How can a small helical protein hold on to a surface that is both heavily charged and, in places, greasy? Charged groups give up water reluctantly and need well-placed partners, while nonpolar patches need side chains that fit them. This was the problem posed by our target, a DUF559 domain-containing protein, possibly just one domain of it. Every structure and binding outcome described here came from a prediction, and none from an experiment.

The target sequence: MTGTTRKRPRAPSPLEERFARDLRAVRVAVPEREYLFAAPRRWRFDFAWPHARVAVEIEGGVWTEGRHTRGAGFVADTEKYNAAAIAGWRVLRFTEKAVRDGTAIATIEQLLGAPPYNPGII

The starting design, a 93-residue minibinder: MSEEEREAQEYQRENRRQLGEFENNRGRNLSPAEQARRRDLQEITRLMDQLIAEPDGPNGEELRRRLLRILARFGVTEEELDEVIRLQREALQ

In silico complex, binder last:
Amino acid sequence: MTGTTRKRPRAPSPLEERFARDLRAVRVAVPEREYLFAAPRRWRFDFAWPHARVAVEIEGGVWTEGRHTRGAGFVADTEKYNAAAIAGWRVLRFTEKAVRDGTAIATIEQLLGAPPYNPGII
Amino acid sequence: MSEEEREAQEYQRENRRQLGEFENNRGRNLSPAEQARRRDLQEITRLMDQLIAEPDGPNGEELRRRLLRILARFGVTEEELDEVIRLQREALQ
């Protein structure tokens, strides 16, 4: 790391940077990152398109047997996502698999509109 | 929990369930053109991973050529690809 200064409080997740890379690579509209949607609460979306009220949260791994549906993390998450829904947000949560296999990008394009695509180009 | 909060919670659970259903049915409800786009997105993701991990590897030129052919369908130029790669490498270092 020789020529770049990062201003973020902490290093971004590799999975989040991969998603951001893919959005840029196929010309999806540039999102706001680490978007605060309910100040003064510190609730953030990993990615947001506020004009469309669409947001994305990238999960670090595949959860099984409802572990994320129980405990303190689940309780805090429910308050945040309930507030988002009341404020009109469509919040999508994607797993690592969905990011890696292009499903996350394809899903976002359904909500935002797909950029031009010409399958006839060889 | 207020009624509004309960409704929002149900909405978010339904959204997660629908995304799971979408993944299970991937490719079955799409038109041929939509399937082609989806396959191209998957391949872009895969080739980008390989190219960024080993830009000077033994297959780098071939990976780059394949990637550019697919990206041309999205209107993305070689210069734009180079910028995406540069930004990704900076972000991860």
């Amino acid at each position: 790391m020789t020529g770049t200064t990062r201003k973020r409080p902490r290093a971004p997740s590799p999975l989040e940077e991969r998603f951001a890379r893919d959005l840029r690579a196929v010309r999806v509209a540039v999102p706001e990152r680490e978007y605060l949607f309910a100040a003064p609460r510190r609730w953030r979306f990993d990615f947001a398109w506020p004009h469309a009220r669409v947001a994305v949260e990238i999960e670090g791994g595949v959860w099984t047997e409802g572990r994320h549906t129980r405990g303190a993390g689940f309780v805090a998450d429910t308050e945040k996502y309930n507030a988002a829904a009341i404020a009109g947000w469509r919040v999508l949560r994607f797993t690592e698999k969905a990011v890696r296999d292009g499903t996350a990008i394809a899903t976002i394009e359904q909500l935002l509109g797909a950029p031009p695509y010409n399958p006839g180009i060889i | 929990m207020s009624e509004e909060e309960r409704e929002a919670q149900e909405y978010q659970r339904e959204n997660r369930r629908q995304l799971g259903e979408f993944e299970n049915n991937r490719g079955r409800n799409l038109s041929p053109a939509e399937q082609a786009r989806r396959r191209d997105l998957q391949e872009i993701t895969r080739l980008m991973d390989q190219l960024i991990a080993e830009p000077d590897g033994p297959n780098g030129e071939e990976l780059r050529r394949r990637l550019l052919r697919i990206l041309a369908r999205f209107g993305v130029t070689e210069e734009e690809l180079d910028e995406v790669i540069r930004l990704q490498r900076e972000a991860l270092q």

The binder's second helix lay across the site. Its Asp49 paired with target Arg18, Arg21 and Arg100, its Leu41 rested against target Val26, Ile105 and Ala106, and its Asp40 hydrogen-bonded to target Tyr117. The third and fourth helices added further contacts. A script chose the replacements, and each candidate was built from the running best and compared with it.

## Candidate 1: position 75

Gly75→Glu, in the loop between the binder's third and fourth helices, gave a better predicted binder and became the running best. Glutamate kept the backbone hydrogen bond that glycine had made to target Arg27, while binder Leu19 lost contact with target Phe94. An acid near an arginine might be favorable, but no salt bridge appeared, and the contacts left the gain unexplained.

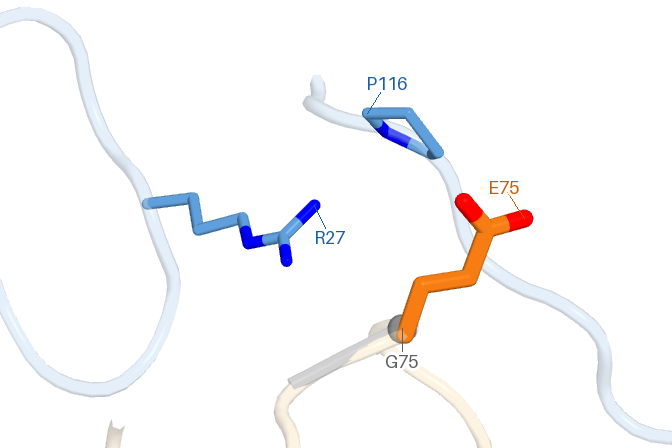
Gly75→Glu near target Arg27 and Pro116, with the old side chain in gray, the new one in orange and target residues in blue. Dashes in these pictures mark polar contacts in a single prediction; the description keeps to bonds found in a majority of the models.

## Candidate 2: position 36

With Ala36→Arg, in the second helix, predicted affinity fell. Alanine had hydrogen-bonded through its backbone to target Tyr117, whereas arginine only grazed Tyr117 and Pro119. Binder Asp49 also lost its salt bridge to target Arg100. The long, charged side chain seemed to offer little in return here, and alanine stayed.

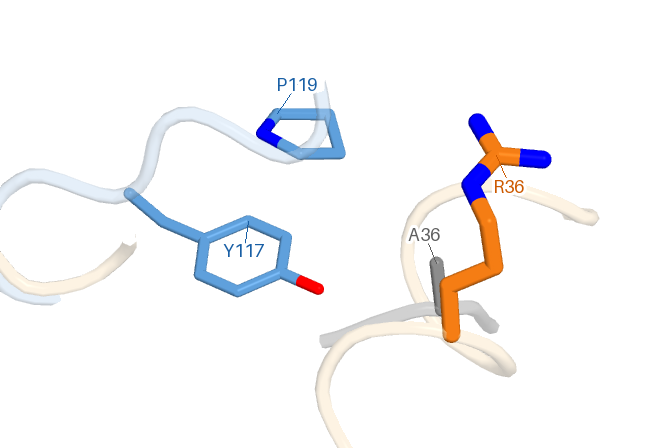
Ala36→Arg beside target Tyr117 and Pro119.

## Candidate 3: positions 48, 74 and 88

Met48→Phe, Phe74→Arg and Gln88→Leu together made a far poorer predicted binder, which was dropped. Binder Met48 had leaned on target Arg21, binder Phe74 on target Val26 and Tyr117, and binder Gln88 on target Glu17 and Arg21. Afterwards, the binder could not be placed reliably. Putting a charge where a ring had covered nonpolar surface was a plausible cause, though any of the three could have contributed.

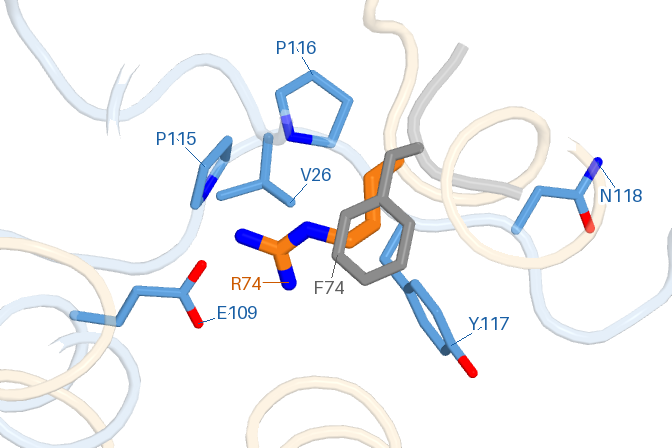
Phe74→Arg, with the variant laid onto the earlier pose, among target Val26, Glu109, Pro115, Pro116, Tyr117 and Asn118.

## Candidate 4: positions 33 and 45

Next came Ala33→Phe and Thr45→Ser, both in the second helix, and the modelled interface improved. Where alanine had hardly reached target Tyr117, phenylalanine lay against both Tyr117 and Pro119, rings well suited to an aromatic partner. Threonine had rested on target Asp22 and Arg100; the smaller serine hydrogen-bonded to Arg18 and Asp22, and through its backbone to Arg18 and Arg21.

The binder also shifted: its Glu75 met target Pro116, its Ala91 left target Glu17, and its Asp49 lost target Arg100. Both replacements were carried forward, with no way to divide the credit.

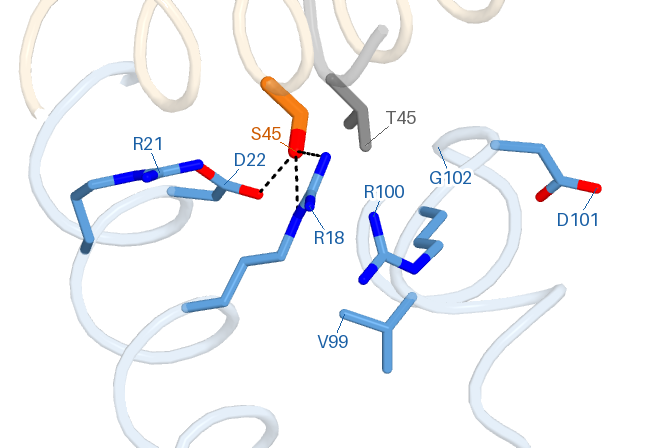
Thr45→Ser among target Arg18, Arg21, Asp22 and Arg100.

## Candidate 5: positions 9 and 26

Gln9→Asn and Arg26→Lys, in the first helix, lowered predicted affinity and were discarded. Glutamine had only brushed target Thr69, and asparagine found no lasting partner. Arginine had hydrogen-bonded to target Gln110, which lysine scarcely reached. Lysine preserves the charge but lacks arginine's broad hydrogen-bonding tip, so it may have given up a contact without supplying another.

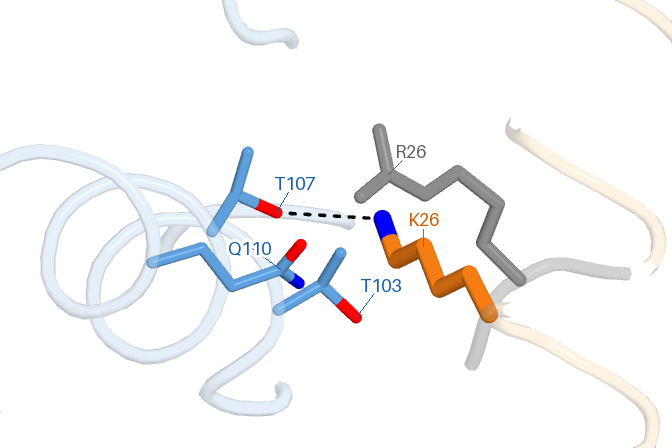
Arg26→Lys near target Thr103, Thr107 and Gln110.

## Candidate 6: position 41

Leu41→Tyr, in the middle of the second helix, raised predicted affinity. Tyrosine kept leucine's contacts with target Val26, Ile105 and Ala106, and extended to Glu109, forming a hydrogen bond there. A ring tipped with a hydroxyl appeared to suit this greasy patch with an acidic rim. Although binder Phe74 slipped off target Val26, this became the running best.

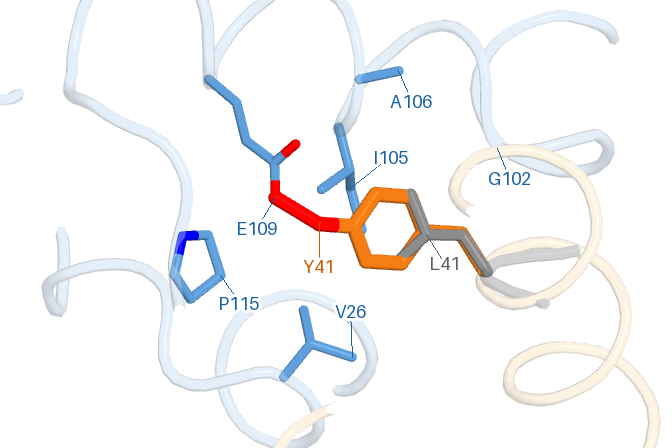
Leu41→Tyr against target Val26, Ile105, Ala106 and Glu109.

## Candidate 7: positions 23 and 69

The pair Glu23→Pro and Arg69→Ala produced a poorer predicted binder and was set aside. Glu23, in the first helix, had hydrogen-bonded to target Thr95 and rested on Thr95 and Ala98. Arg69, in the third, had skimmed target Ile121 and Ile122. Neither new residue held a contact, and binder Leu19, Asn24 and Arg26 lost target Thr95, Lys97 and Gln110, respectively. Proline cannot donate a helical backbone hydrogen bond, so it may have disturbed that whole stretch.

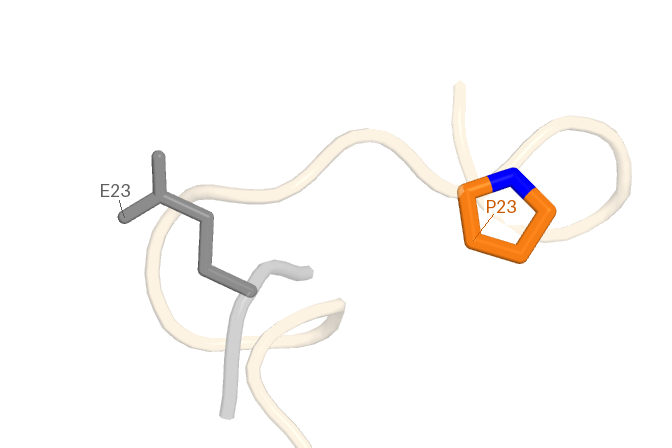
Glu23→Pro, with the old binder laid onto the new pose and no target residue near enough to draw.

## Candidate 8: position 36

Ala36→Arg, tried on the updated binder, left predicted affinity about the same. This time the backbone hydrogen bond to target Tyr117 survived, but alanine's snug contact with that residue did not, and binder Ile52 left target Arg21. The same replacement could evidently fare differently in a different setting. It was not kept.

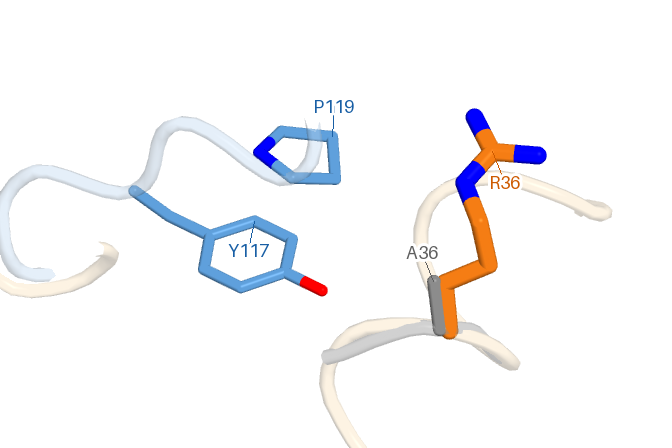
Ala36→Arg next to target Tyr117 and Pro119.

## Candidate 9: position 27

After Gly27→Leu, in the first helix, the modelled interface was no better or worse. Glycine had no regular partner, and leucine merely brushed target Lys97, Asp101 and Thr103. Those polar neighbors probably offered a greasy side chain little to bury itself against, and glycine remained.

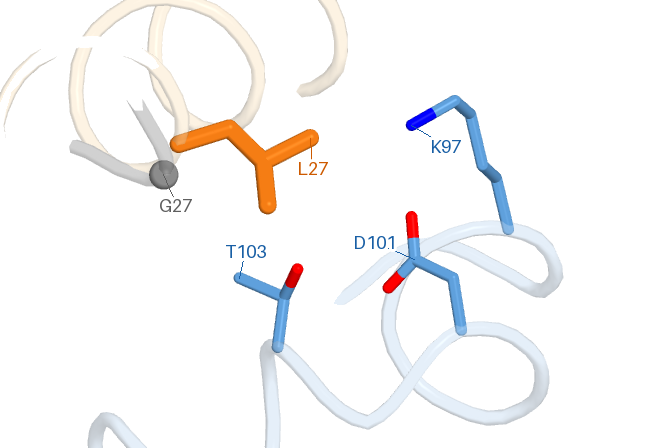
Gly27→Leu near target Lys97, Asp101 and Thr103.

## Candidate 10: positions 36 and 88

Combining Ala36→Arg with Gln88→Thr barely changed predicted affinity, so the running best stood. Arginine kept the backbone bond to target Tyr117 and now lay against Pro119 instead. In the fourth helix, the shorter threonine still touched target Arg21 but lacked glutamine's hydrogen bonds to Arg24 and the Glu17 backbone. Binder Leu19 and Glu23 also lost contacts with target Thr95. Either these interactions were worth little, or gains and losses cancelled.

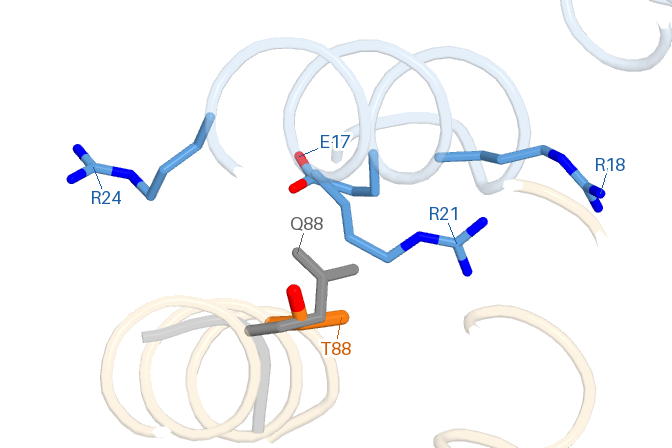
Gln88→Thr near target Glu17, Arg18, Arg21 and Arg24.

## Candidate 11: positions 33, 45 and 87

With Phe33→Asn, Ser45→Thr and Leu87→Tyr, the modelled interface deteriorated sharply, and none was kept. Asparagine held on to target Pro119 but lost Tyr117. Threonine kept the hydrogen bond to target Asp22 and touched Arg100, but lost serine's bonds to Arg18 and Arg21. Tyrosine settled against target Arg24, which leucine had only grazed.

Elsewhere, binder Phe74 regained target Val26, while binder Leu19 and Glu23 lost interactions with target Thr95. The result fitted the idea that Phe33 and Ser45 were valuable, without isolating either or clearing Tyr87.

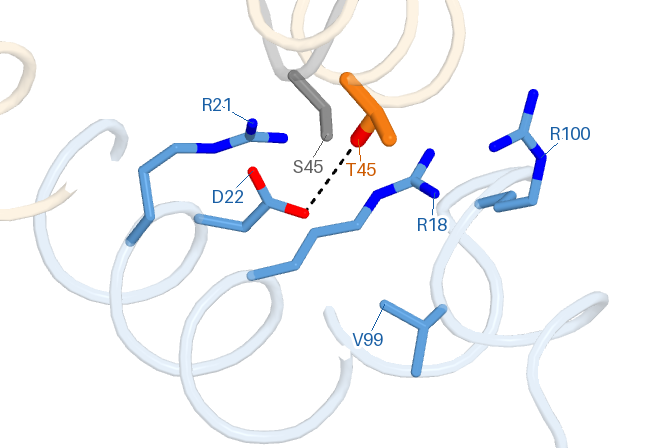
Ser45→Thr among target Arg18, Arg21, Asp22 and Arg100.

## Candidate 12: positions 16, 23 and 76

Arg16→Gln, Glu23→Gln and Val76→Thr yielded a comparable predicted binder, which was not adopted. Position 16 went from skimming target Val62 and Trp63 to resting on Glu59 and Arg93. Position 23 exchanged its hold on target Thr95 and Ala98 for contact with Phe94 and Thr103. In the loop, valine had leaned on target Arg27, whereas threonine, similar in shape but bearing a hydroxyl, bonded to the Ala25 backbone. Other contacts came and went, apparently evening out.

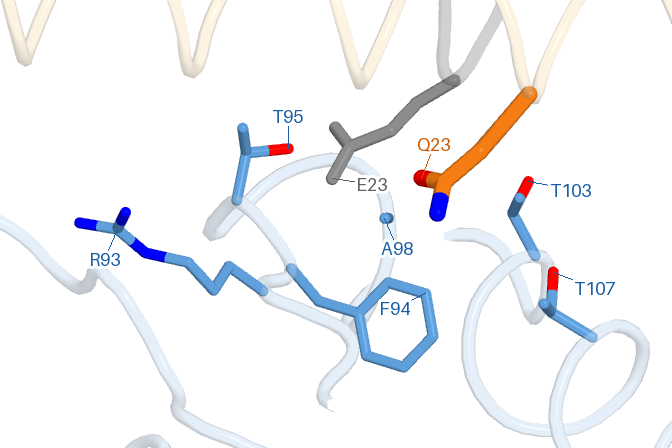
Glu23→Gln near target Arg93, Phe94, Thr95, Ala98 and Thr103.

## Candidate 13: positions 26, 42 and 76

For Arg26→Leu, Gln42→Ala and Val76→Thr, predicted affinity rose, and all three entered the running best. Leucine traded arginine's hydrogen bond to target Gln110 for contact with Thr107, whose methyl group can suit a nonpolar partner. Alanine touched target Asp101 as glutamine had, with less bulk. Threonine again left target Arg27 and bonded to the Ala25 backbone.

Binder Asp49 recovered target Arg100, and binder Leu71 and Phe74 gained target Ala25 and Val26, although binder Arg37, Ile52 and Glu75 each gave up an interaction. The binder may have seated better overall, but no single replacement could claim the gain.

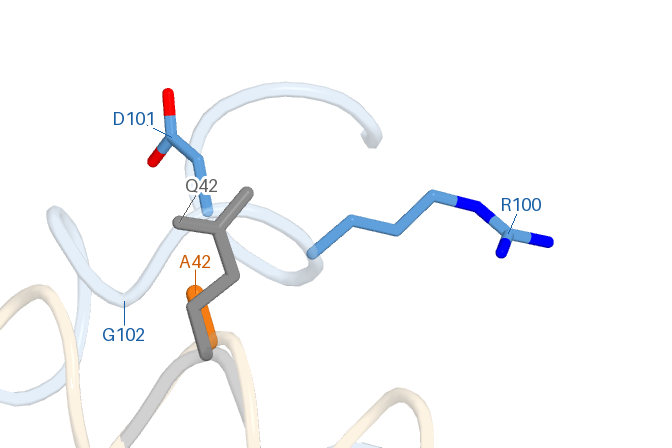
Gln42→Ala beside target Arg100, Asp101 and Gly102.

## Candidate 14: position 36

Ala36→Arg returned, and predicted affinity held steady. Both residues made the same backbone hydrogen bond to target Tyr117, a bond that needs no particular side chain. Binder Ala8 picked up target Thr69 to no evident benefit, and position 36 stayed alanine.

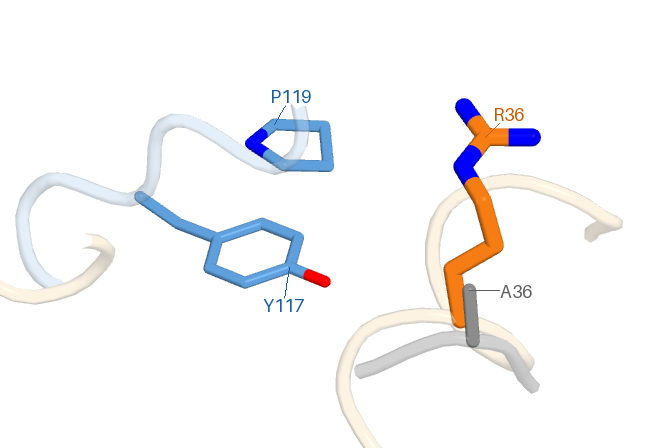
Ala36→Arg alongside target Tyr117 and Pro119.

## Candidate 15: position 75

The reversal Glu75→Gly left the modelled interface about as good as before. Glutamate had rested on target Pro116, glycine only brushed Arg27, and binder Arg73 lost its packing against target Ile121. Glutamate was retained, though its earlier advantage no longer showed in this setting.

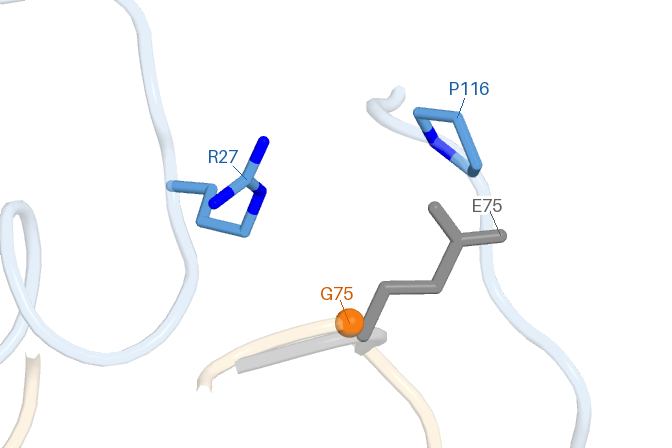
Glu75→Gly near target Arg27 and Pro116.

## Candidate 16: positions 11 and 25

Tyr11→Ala and Asn25→Asp, in the first helix, made no clear difference to predicted affinity and were not kept. Alanine lost tyrosine's contact with the target's Phe74, and position 25 had no lasting partner in either form. Binder Met48 gained target Ala25, while binder Arg73 stopped resting on target Ile121. The aromatic pairing therefore seemed dispensable.

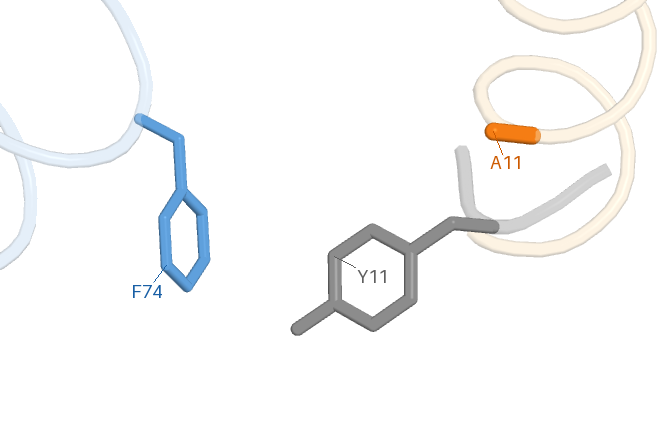
Tyr11→Ala beside the target's Phe74.

## Candidate 17: positions 23 and 36

Glu23→Gln with Ala36→Arg gave an equivalent predicted binder, leaving the running best in place. Glutamine bonded to the backbone of target Arg93, in place of glutamate's contacts with Phe94, Thr95 and Ala98. Arginine lay on target Pro119 without the backbone bond to Tyr117, and binder Tyr11 left the target's Phe74. Since these losses were tolerated, the missing Tyr117 bond may not by itself have explained candidate 2.

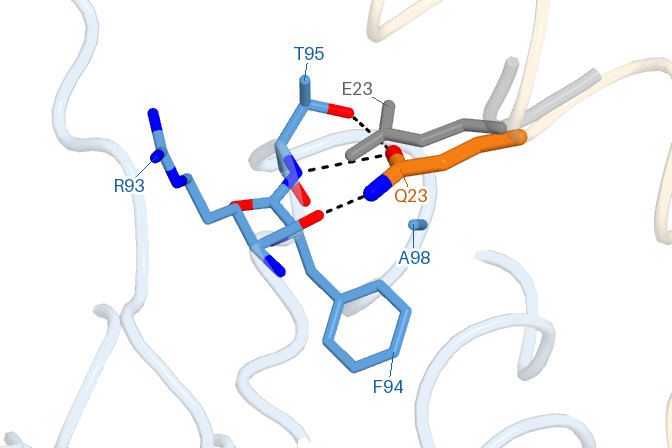
Glu23→Gln near target Arg93, Phe94, Thr95 and Ala98.

## What the predictions favored

The overall best was candidate 13, a far better predicted binder than the start, with a confidently modelled interface. It carried Arg26→Leu, Ala33→Phe, Leu41→Tyr, Gln42→Ala, Thr45→Ser, Gly75→Glu and Val76→Thr.

Its sequence: MSEEEREAQEYQRENRRQLGEFENNLGRNLSPFEQARRRDYAEISRLMDQLIAEPDGPNGEELRRRLLRILARFETTEEELDEVIRLQREALQ

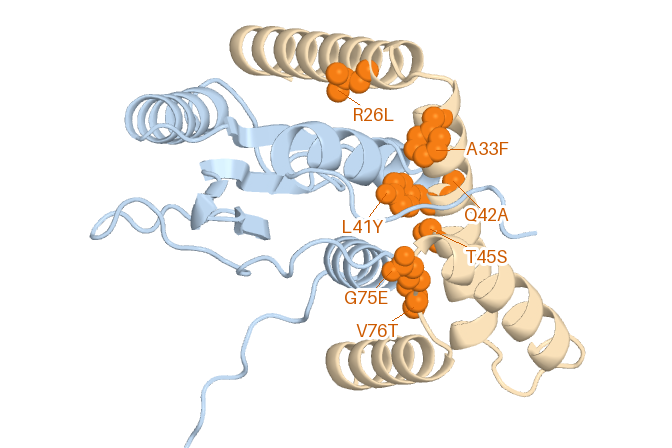
The whole final complex, with the target in pale blue, the binder in pale orange and side chains that differ from the start as orange spheres.

The predictions favored a second helix matched to each patch it crossed. The clearest case was tyrosine at binder position 41, covering target Val26, Ile105 and Ala106 while bonding to Glu109. Supported only in combination were an aromatic ring at 33 against target Tyr117 and Pro119, a small hydroxyl at 45 beside target Arg21 and Asp22, alanine at 42, leucine at 26, and threonine at 76 reaching the target's Ala25 backbone.

Several original binder residues also carried the modelled interface, though they were never varied alone. Asp49 paired with target Arg18, Arg21 and Arg100, Glu80 with target Arg27, and Arg37 with target Glu109. Asp40, Arg73 and Phe74 gathered around target Tyr117.

Extra bulk at binder positions 27 and 36 brought no predicted gain. From the poorer combinations, the likeliest things to avoid were a charge at 74, proline at 23, lysine at 26, and giving up the ring at 33 together with the serine at 45.